Nanobody designs against a Geodermatophilus SnoaL-like protein

The target is a SnoaL-like domain-containing protein from Geodermatophilus.

Target sequence: MASGLALQDIHPAVERTVDDGDVEGFVALYTADACLVGPDGATVVGAEAIREAMTPLFALRGRMTVTTRHVVEVGDLALMSSEWSYTAGDVRLSGITSEVVQRQPDGGWLYVIDHPYAAPASGATAPEAQAPATAGA

Starting nanobody (VHH, 118 residues): QVQLVETGGGLVQAGGSLRLSCATSGFTVKDMDMGWYRQAPGKERELVASISRGGSANYADSVKGRFTISRDNAKNTISLEMNSLKPDDTAVYYCNIILLGNIVLDNWGQGTQVTVSS

Predicted starting complex, target first:
Amino acid sequence: MASGLALQDIHPAVERTVDDGDVEGFVALYTADACLVGPDGATVVGAEAIREAMTPLFALRGRMTVTTRHVVEVGDLALMSSEWSYTAGDVRLSGITSEVVQRQPDGGWLYVIDHPYAAPASGATAPEAQAPATAGA
Amino acid sequence: QVQLVETGGGLVQAGGSLRLSCATSGFTVKDMDMGWYRQAPGKERELVASISRGGSANYADSVKGRFTISRDNAKNTISLEMNSLKPDDTAVYYCNIILLGNIVLDNWGQGTQVTVSS
């Protein structure tokens, strides 16, 4: 059974799925209609779309660190924030998140909204970090 | 780790053709969305073509109909066939991985120079 995680286990599960290259386990952390927010603010909606968007990152077989910043639980909703970093050889990505998770009927928690780029990282892999290379021709 | 090596550039007369190749290592191109970019002197790097894992290609308006991006999963390469070249196509050309539809890794190869003379 891949569902039913306690709230405090969500961030460790994100780390584990990335470290294991387990894109299906990662997608299982999201509700069927969940929203993943990209670096430019565009949204990816639904578990299948999230799988498609994330598959290339998992194929790089990098490692992720997620450090919880805060958790605010009110009833069946929790607002979370974390600071994360991802490395795969010389590839480096990072960010500070804004996350909404919801308690499911089975008692476990799943993402409803995941915004990994809520605060811009200083790293070169941030969205539009190469903004001067925008196609305008 | 992740490496990108561009080849196939050179000097060509306007109207001519070139085929660029991107040899990759440290990842499997079949699992990636990939793009070709170019940077002319004094200008910003721009995306000219992309190809998704499913094989869908997209092109900048300035090259549409003249350039063709393709992938060879068996050789772990992507290519850019450039036809009807114009002096405005003169630039250093680079390939790269595209993540999440628009994140470009800051892990560029040396690129390959394309010079189109009139």
């Amino acid at each position: 059974m891949a569902s039913g995680l306690a709230l405090q286990d969500i961030h460790p599960a994100v780390e584990r799925t990335v470290d294991d290259g387990d894109v299906e386990g990662f997608v299982a952390l999201y509700t069927a209609d969940a929203c993943l927010v990209g670096p430019d603010g565009a949204t990816v909606v639904g578990a299948e779309a999230i799988r498609e968007a994330m598959t290339p990152l998992f194929a790089l077989r990098g490692r992720m660190t997620v450090t919880t910043r805060h958790v605010v639980e009110v009833g069946d909703l929790a607002l979370m924030s974390s600071e994360w970093s991802y490395t795969a050889g010389d590839v480096r990505l990072s960010g500070i998140t804004s996350e909404v998770v919801q308690r499911q009927p089975d008692g476990g928690w799943l993402y409803v909204i995941d915004h990994p780029y809520a605060a811009p990282a200083s790293g070169a892999t941030a969205p539009e970090a190469q903004a001067p290379a925008t196609a305008g021709a | 780790q992740v490496q990108l090596v561009e080849t196939g550039g050179g000097l060509v007369q306007a109207g001519g053709s070139l085929r660029l190749s991107c040899a990759t290592s440290g990842f499997t191109v079949k699992d990636m969305d990939m793009g070709w970019y170019r940077q002319a002197p004094g200008k910003e790097r721009e995306l000219v073509a992309s190809i998704s894992r499913g094989g869908s290609a997209n092109y900048a308006d300035s090259v549409k109909g003249r350039f063709t991006i393709s992938r060879d999963n068996a050789k772990n390469t992507i290519s850019l066939e450039m036809n009807s070249l114009k002096p405005d196509d003169t630039a250093v050309y680079y390939c790269n991985i595209i993540l999440l539809g628009n994140i470009v890794l800051d892990n560029w190869g040396q690129g390959t120079q394309v010079t189109v003379s009139s």

The site on the target comprises a helical face from E52 to L60, strand residues including L36 to G38, V44, V91 and L93, and loop residues including P39, D90, Y117 and P127 to Q130. Numbering is sequential along each chain and follows no antibody scheme. Nothing here is measured: all structures and outcomes are computed. Each design alters the best one so far, the incumbent. The starting nanobody cannot be placed reliably on the target.

1. Consider L99F/D106E, in CDR3, where neither original residue has assignable contacts. Relative to the incumbent, predicted affinity is neither raised nor lowered. The pose stays uncertain, so a larger hydrophobe and a longer acid together seem insufficient to settle it. Neither is kept.

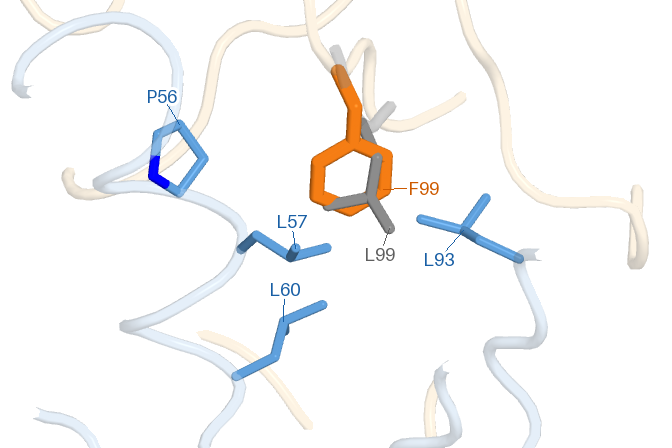
L99F with target P56, L57, L60 and L93; close-ups show the old side chain in gray, the new in orange and target residues in blue. Dashes in these pictures mark polar contacts in a single prediction; a bond that most other predictions lack is treated as absent in the text.

2. N102G removes a CDR3 side chain whose partners are likewise unknown. Our model suggests that it does not affect recognition of the target. Glycine allows more backbone freedom, but no dependable pose emerges, and the starting design stays.

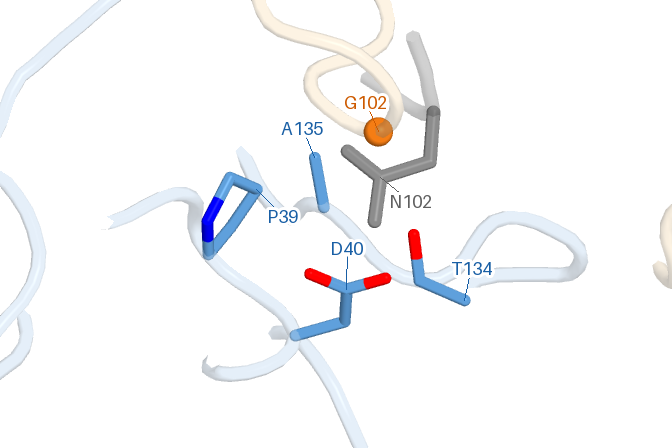
N102G with target P39, D40, T134 and A135.

3. D33N turns a CDR1 acid, also without defined contacts, into an amide. With it, the binder is predicted to hold the target more firmly. A credible pose appears, in which N33 just grazes target P56. The two side chains are similar in size, so losing the negative charge may matter more than this contact. D33N is carried forward.

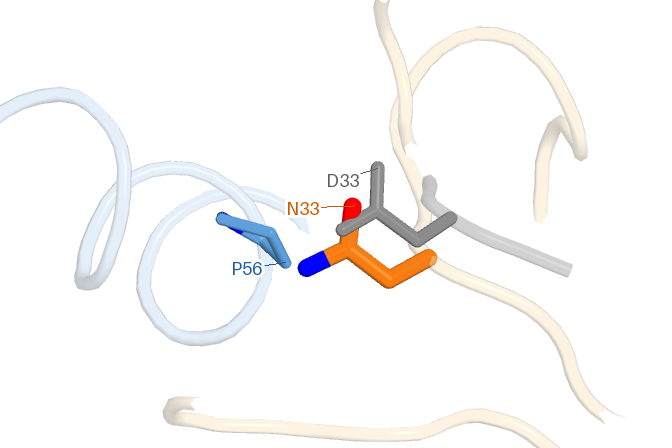
D33N with target P56.

4. I97Y/N102Y/I103W puts three aromatics into CDR3. In the incumbent, I97 brushes target L60, N102 hydrogen-bonds to and rests against target D40, and I103 lies on target P39 and Y117. Next to the incumbent, the variant is predicted to bind far worse, and it is dropped. It has no reliable pose. Crowding is plausible, though no single change can be blamed.

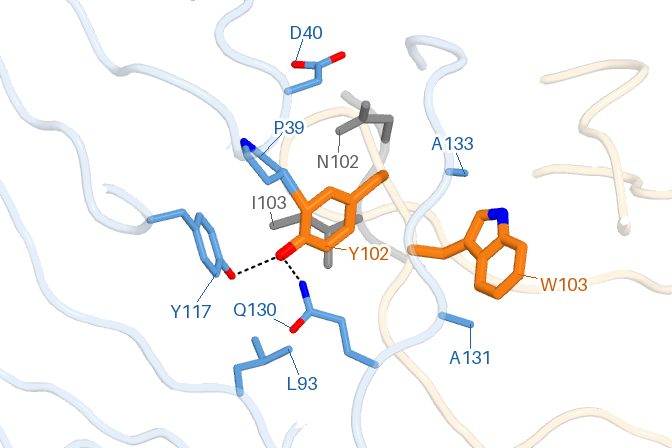
I103W and N102Y with target P39, D40, L93, Y117 and Q130.

5. D31L/R53K alters CDR1 and CDR2. D31 sits against target A59, while R53 forms a salt bridge with target E52 and lies across T55 and P56. Were the binder to take on both, the expected result would be a large loss of binding. The pose becomes uncertain. Lysine keeps the charge but may not reproduce arginine's geometry, or leucine may suit position 31 poorly. Both are discarded.

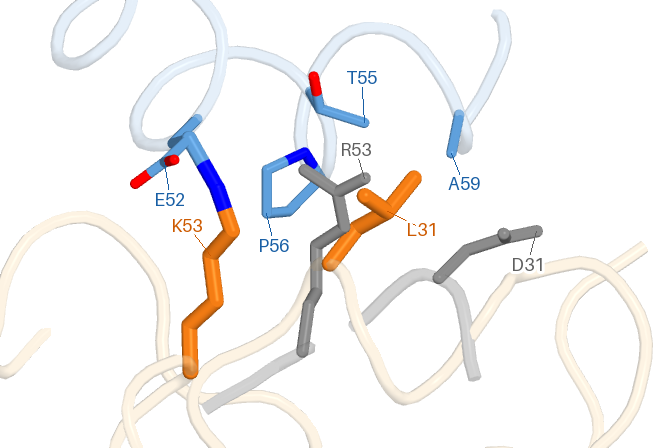
R53K and D31L with target E52, T55, P56 and A59.

6. N102S shortens the CDR3 residue that hydrogen-bonds to target D40. When it is applied, the modelled hold on the target should persist about unchanged. The pose shifts, and S102 only skims target D40 and Q130, suggesting that the hydrogen bond is dispensable. The incumbent stands.

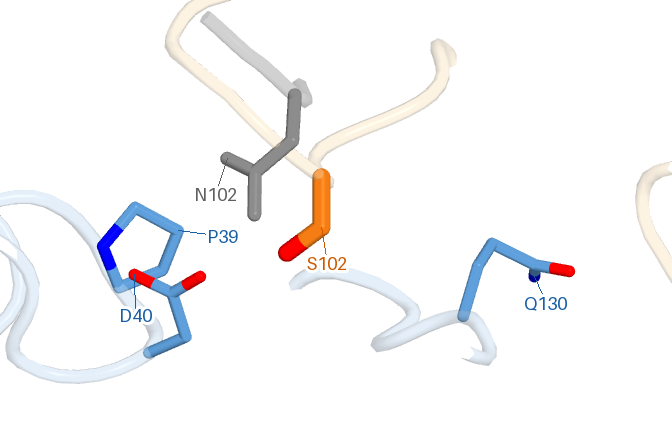
N102S with target P39, D40 and Q130.

7. Consider L105M, at a CDR3 leucine resting on target V91. Computed affinity is about level with the incumbent's. Methionine meets the same valine, so the two similarly sized hydrophobes appear interchangeable here. Leucine stays.

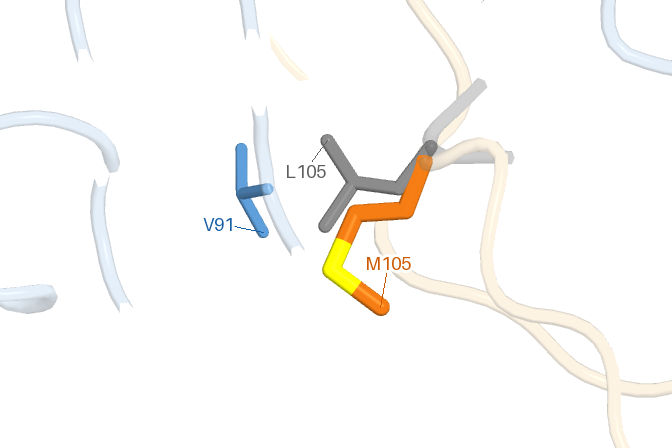
L105M with target V91, the old binder laid onto the new pose.

8. D31T/N107Y changes the CDR1 aspartate against target A59 and a CDR3 asparagine with no lasting target contact. Our model suggests that the pair hinders recognition, and it is not kept. The variant cannot be positioned with confidence, so contacts offer no explanation. Both designs replacing D31 lose ground, but neither isolates it.

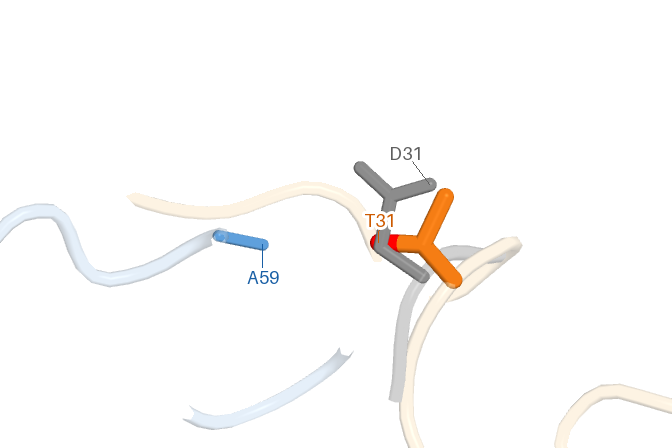
D31T with target A59, the variant laid onto the earlier design's pose.

9. L100F enlarges a CDR3 leucine that contacts target A53 and Y117. With it, the binder is predicted to hold the target far more firmly. The pose shifts, and F100 nestles against target L36, V37, G38, V44 and A53. The broad, flat ring probably fills this nonpolar patch between strands and helix better than leucine can. This becomes the incumbent.

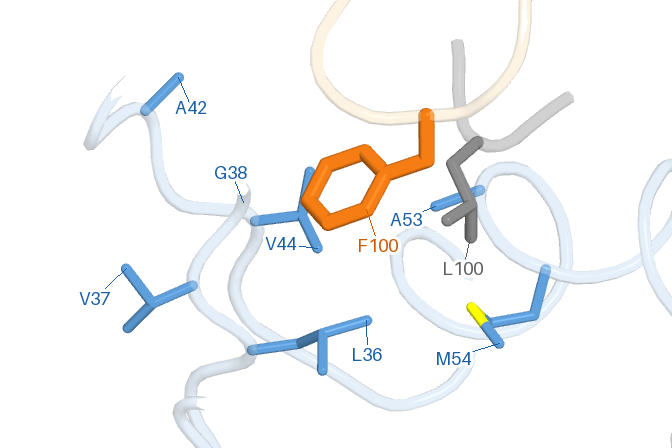
L100F with target L36, V37, G38, V44 and A53.

10. S56W/I103W introduces two tryptophans. S56 in CDR2 lightly touches target A137, and I103 in CDR3 lies on target P39 and Y117. Next to the incumbent, this variant binds far worse in the model and is set aside. W56 finds no steady partner, while W103 keeps target P39 and trades Y117 for L93 and A129. Both designs containing I103W fall steeply, hinting that the ring is too bulky, though it is never tested alone.

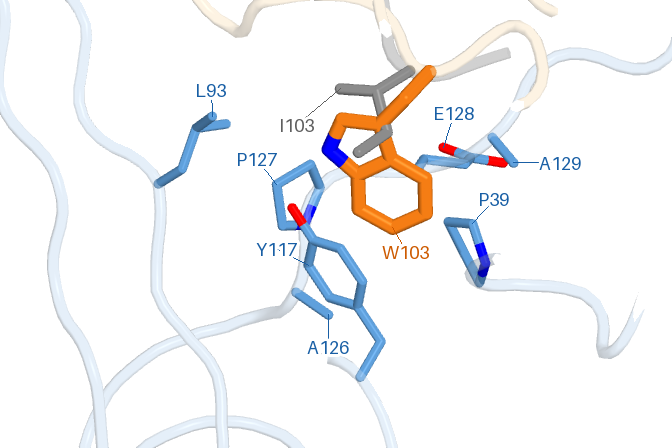
I103W with target P39, L93, Y117 and A129.

11. N102G/L105F changes two CDR3 residues. N102 now shares a backbone hydrogen bond with target Q130 and leans on P132, while L105 contacts target V91. Were the binder to adopt the pair, the predicted result would be improved binding. G102 only grazes target E128 to Q130, and F105 spreads over target L60, V91, R92 and L93. Binder L99 swaps target P56 for L93, and binder V104 and N107 gain target E128 and V91, respectively. Wider nonpolar contact, a more pliable loop or both could be responsible. Both changes are kept.

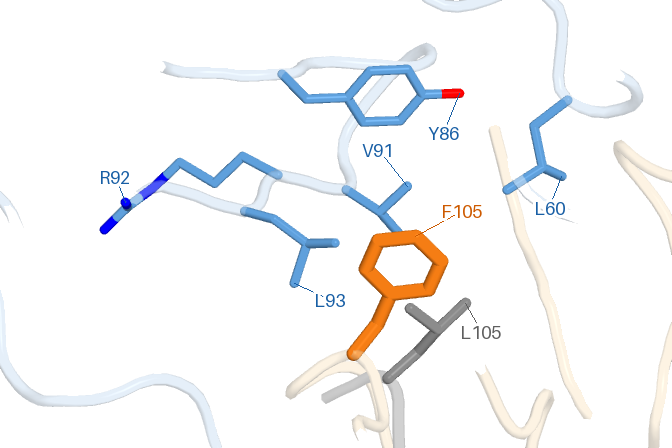
L105F with target L60, Y86, V91, R92 and L93.

12. S52T/R53L alters CDR2, where S52 has no stable target contact and R53 still pairs with target E52 and covers T55 and P56. When it is applied, predicted binding should weaken. T52 gains no partner, and L53 retains the packing without the salt bridge, whose loss is the likely cost. The incumbent is retained.

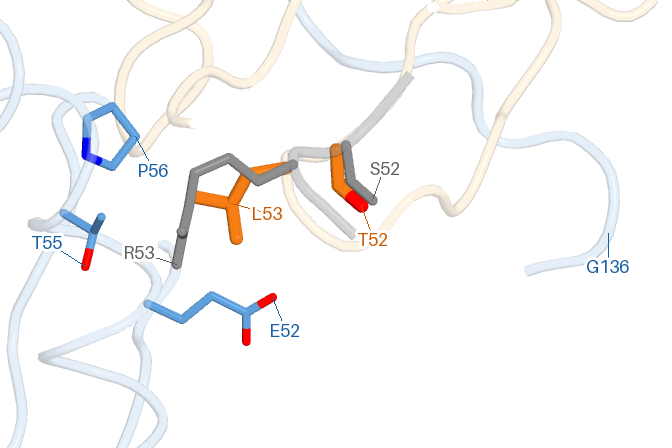
R53L and S52T with target E52, T55, P56 and G136.

13. Consider S52T alone, which adds a methyl group to that unengaged serine. Relative to the incumbent, predicted affinity neither rises nor falls, and the change is not adopted. T52 makes only glancing contact with target G136. This points to R53L as the cost in design 12.

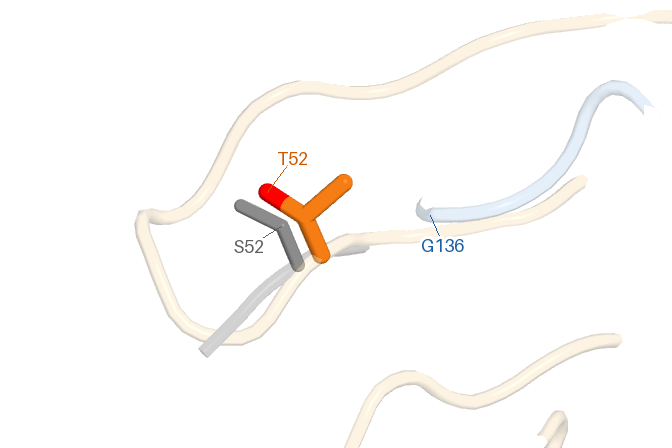
S52T with target G136.

14. S52T/R53L/F105V repeats the CDR2 pair and shrinks the CDR3 ring lying on target L60 and V91 to L93. Our model suggests that the combination enhances recognition, and all three are carried forward. T52 has no steady partner, L53 rests on target T55 and P56, and V105 keeps only target V91. Binder I97 and L99 gain packing against target L60 and P56, respectively. Binder D31 and M32 lose theirs against target A59, as does V104 against target E128. Only F105V differs from design 12, so it accounts for the reversal in this background. The smaller residue may let its neighbours settle onto the helix, but the mixed gains and losses do not establish that.

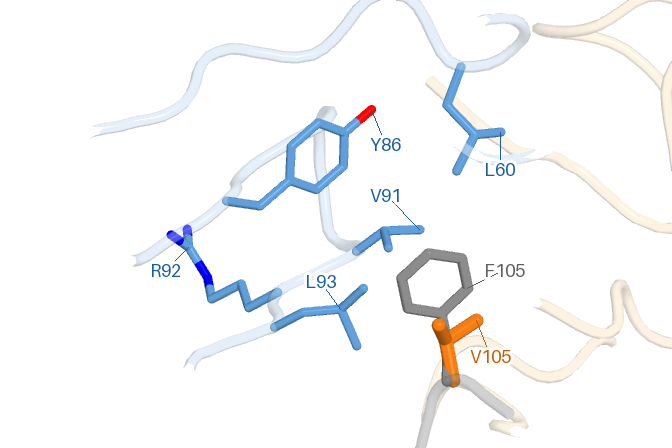
F105V with target L60, Y86, V91, R92 and L93.

15. A57T changes a CDR2 alanine that makes no persistent target contact. With it, the binder is expected to hold the target about as firmly. T57 also stays off the interface, which probably explains the tie, although binder L53 picks up contact with target E52. Alanine stays.

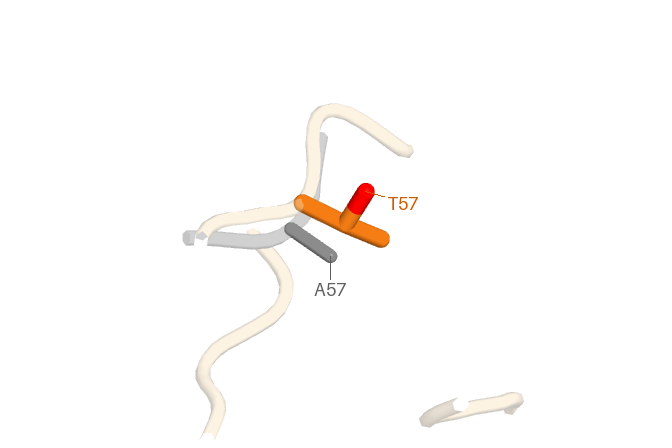
A57T, with no target residue near enough to be drawn.

16. N107F replaces a CDR3 asparagine that brushes target D90 and V91. Next to the incumbent, the variant is predicted to bind worse, and it is not kept. F107 presses on target V91, but binder V2 loses that same valine and binder F27 loses target L60. The ring seems to make its contact at its neighbours' expense.

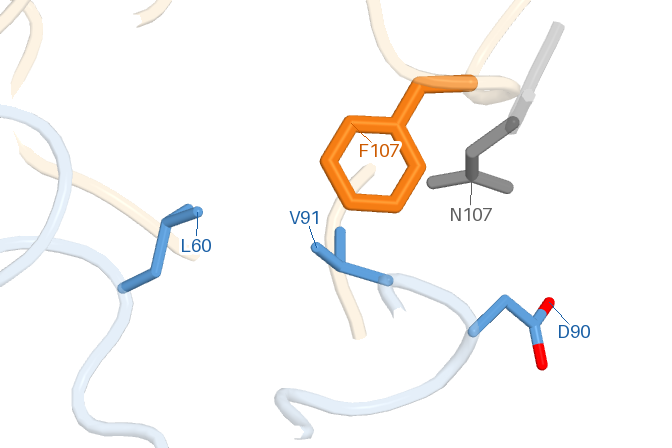
N107F with target L60, D90 and V91.

The best overall is design 14, which carries D33N/S52T/R53L/L100F/N102G/L105V. It is predicted to bind far better than the start, with a confidently modelled interface.

Final sequence: QVQLVETGGGLVQAGGSLRLSCATSGFTVKDMNMGWYRQAPGKERELVASITLGGSANYADSVKGRFTISRDNAKNTISLEMNSLKPDDTAVYYCNIILFGGIVVDNWGQGTQVTVSS

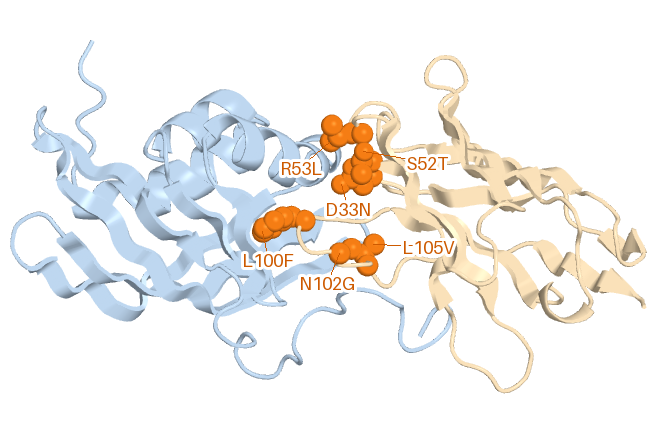
The whole final complex, with the target pale blue, the binder pale orange and side chains that differ from the start as orange spheres.

Against this target, the predictions favor a largely nonpolar interface led by CDR3. The clearest preferences are phenylalanine at binder position 100, against target L36 to G38, V44 and A53, and neutral asparagine over aspartate at 33. Around the ring, the favored design uses aliphatic residues: I97 on target L60, L99 on target P56, L57 and L93, I103 on target P39, Y117 and P127, and V105 on target V91. Binder G102 and V104 form backbone hydrogen bonds with target Q130 and E128, respectively. Binder F27, D31, M32 and L53 cover the helix, while framework Q1 hydrogen-bonds to target D90 and V2 meets target V91.

The predictions disfavor phenylalanine at 107, and giving up the R53 salt bridge while position 105 is still phenylalanine. Less certainly, because these changes are tested only in combination, they argue against replacing D31, tryptophan at 56 or 103, and tyrosine at 97, 102 or 107. Added bulk appears to help where there is a nonpolar patch to fill, and to hurt where it displaces neighbours already in contact.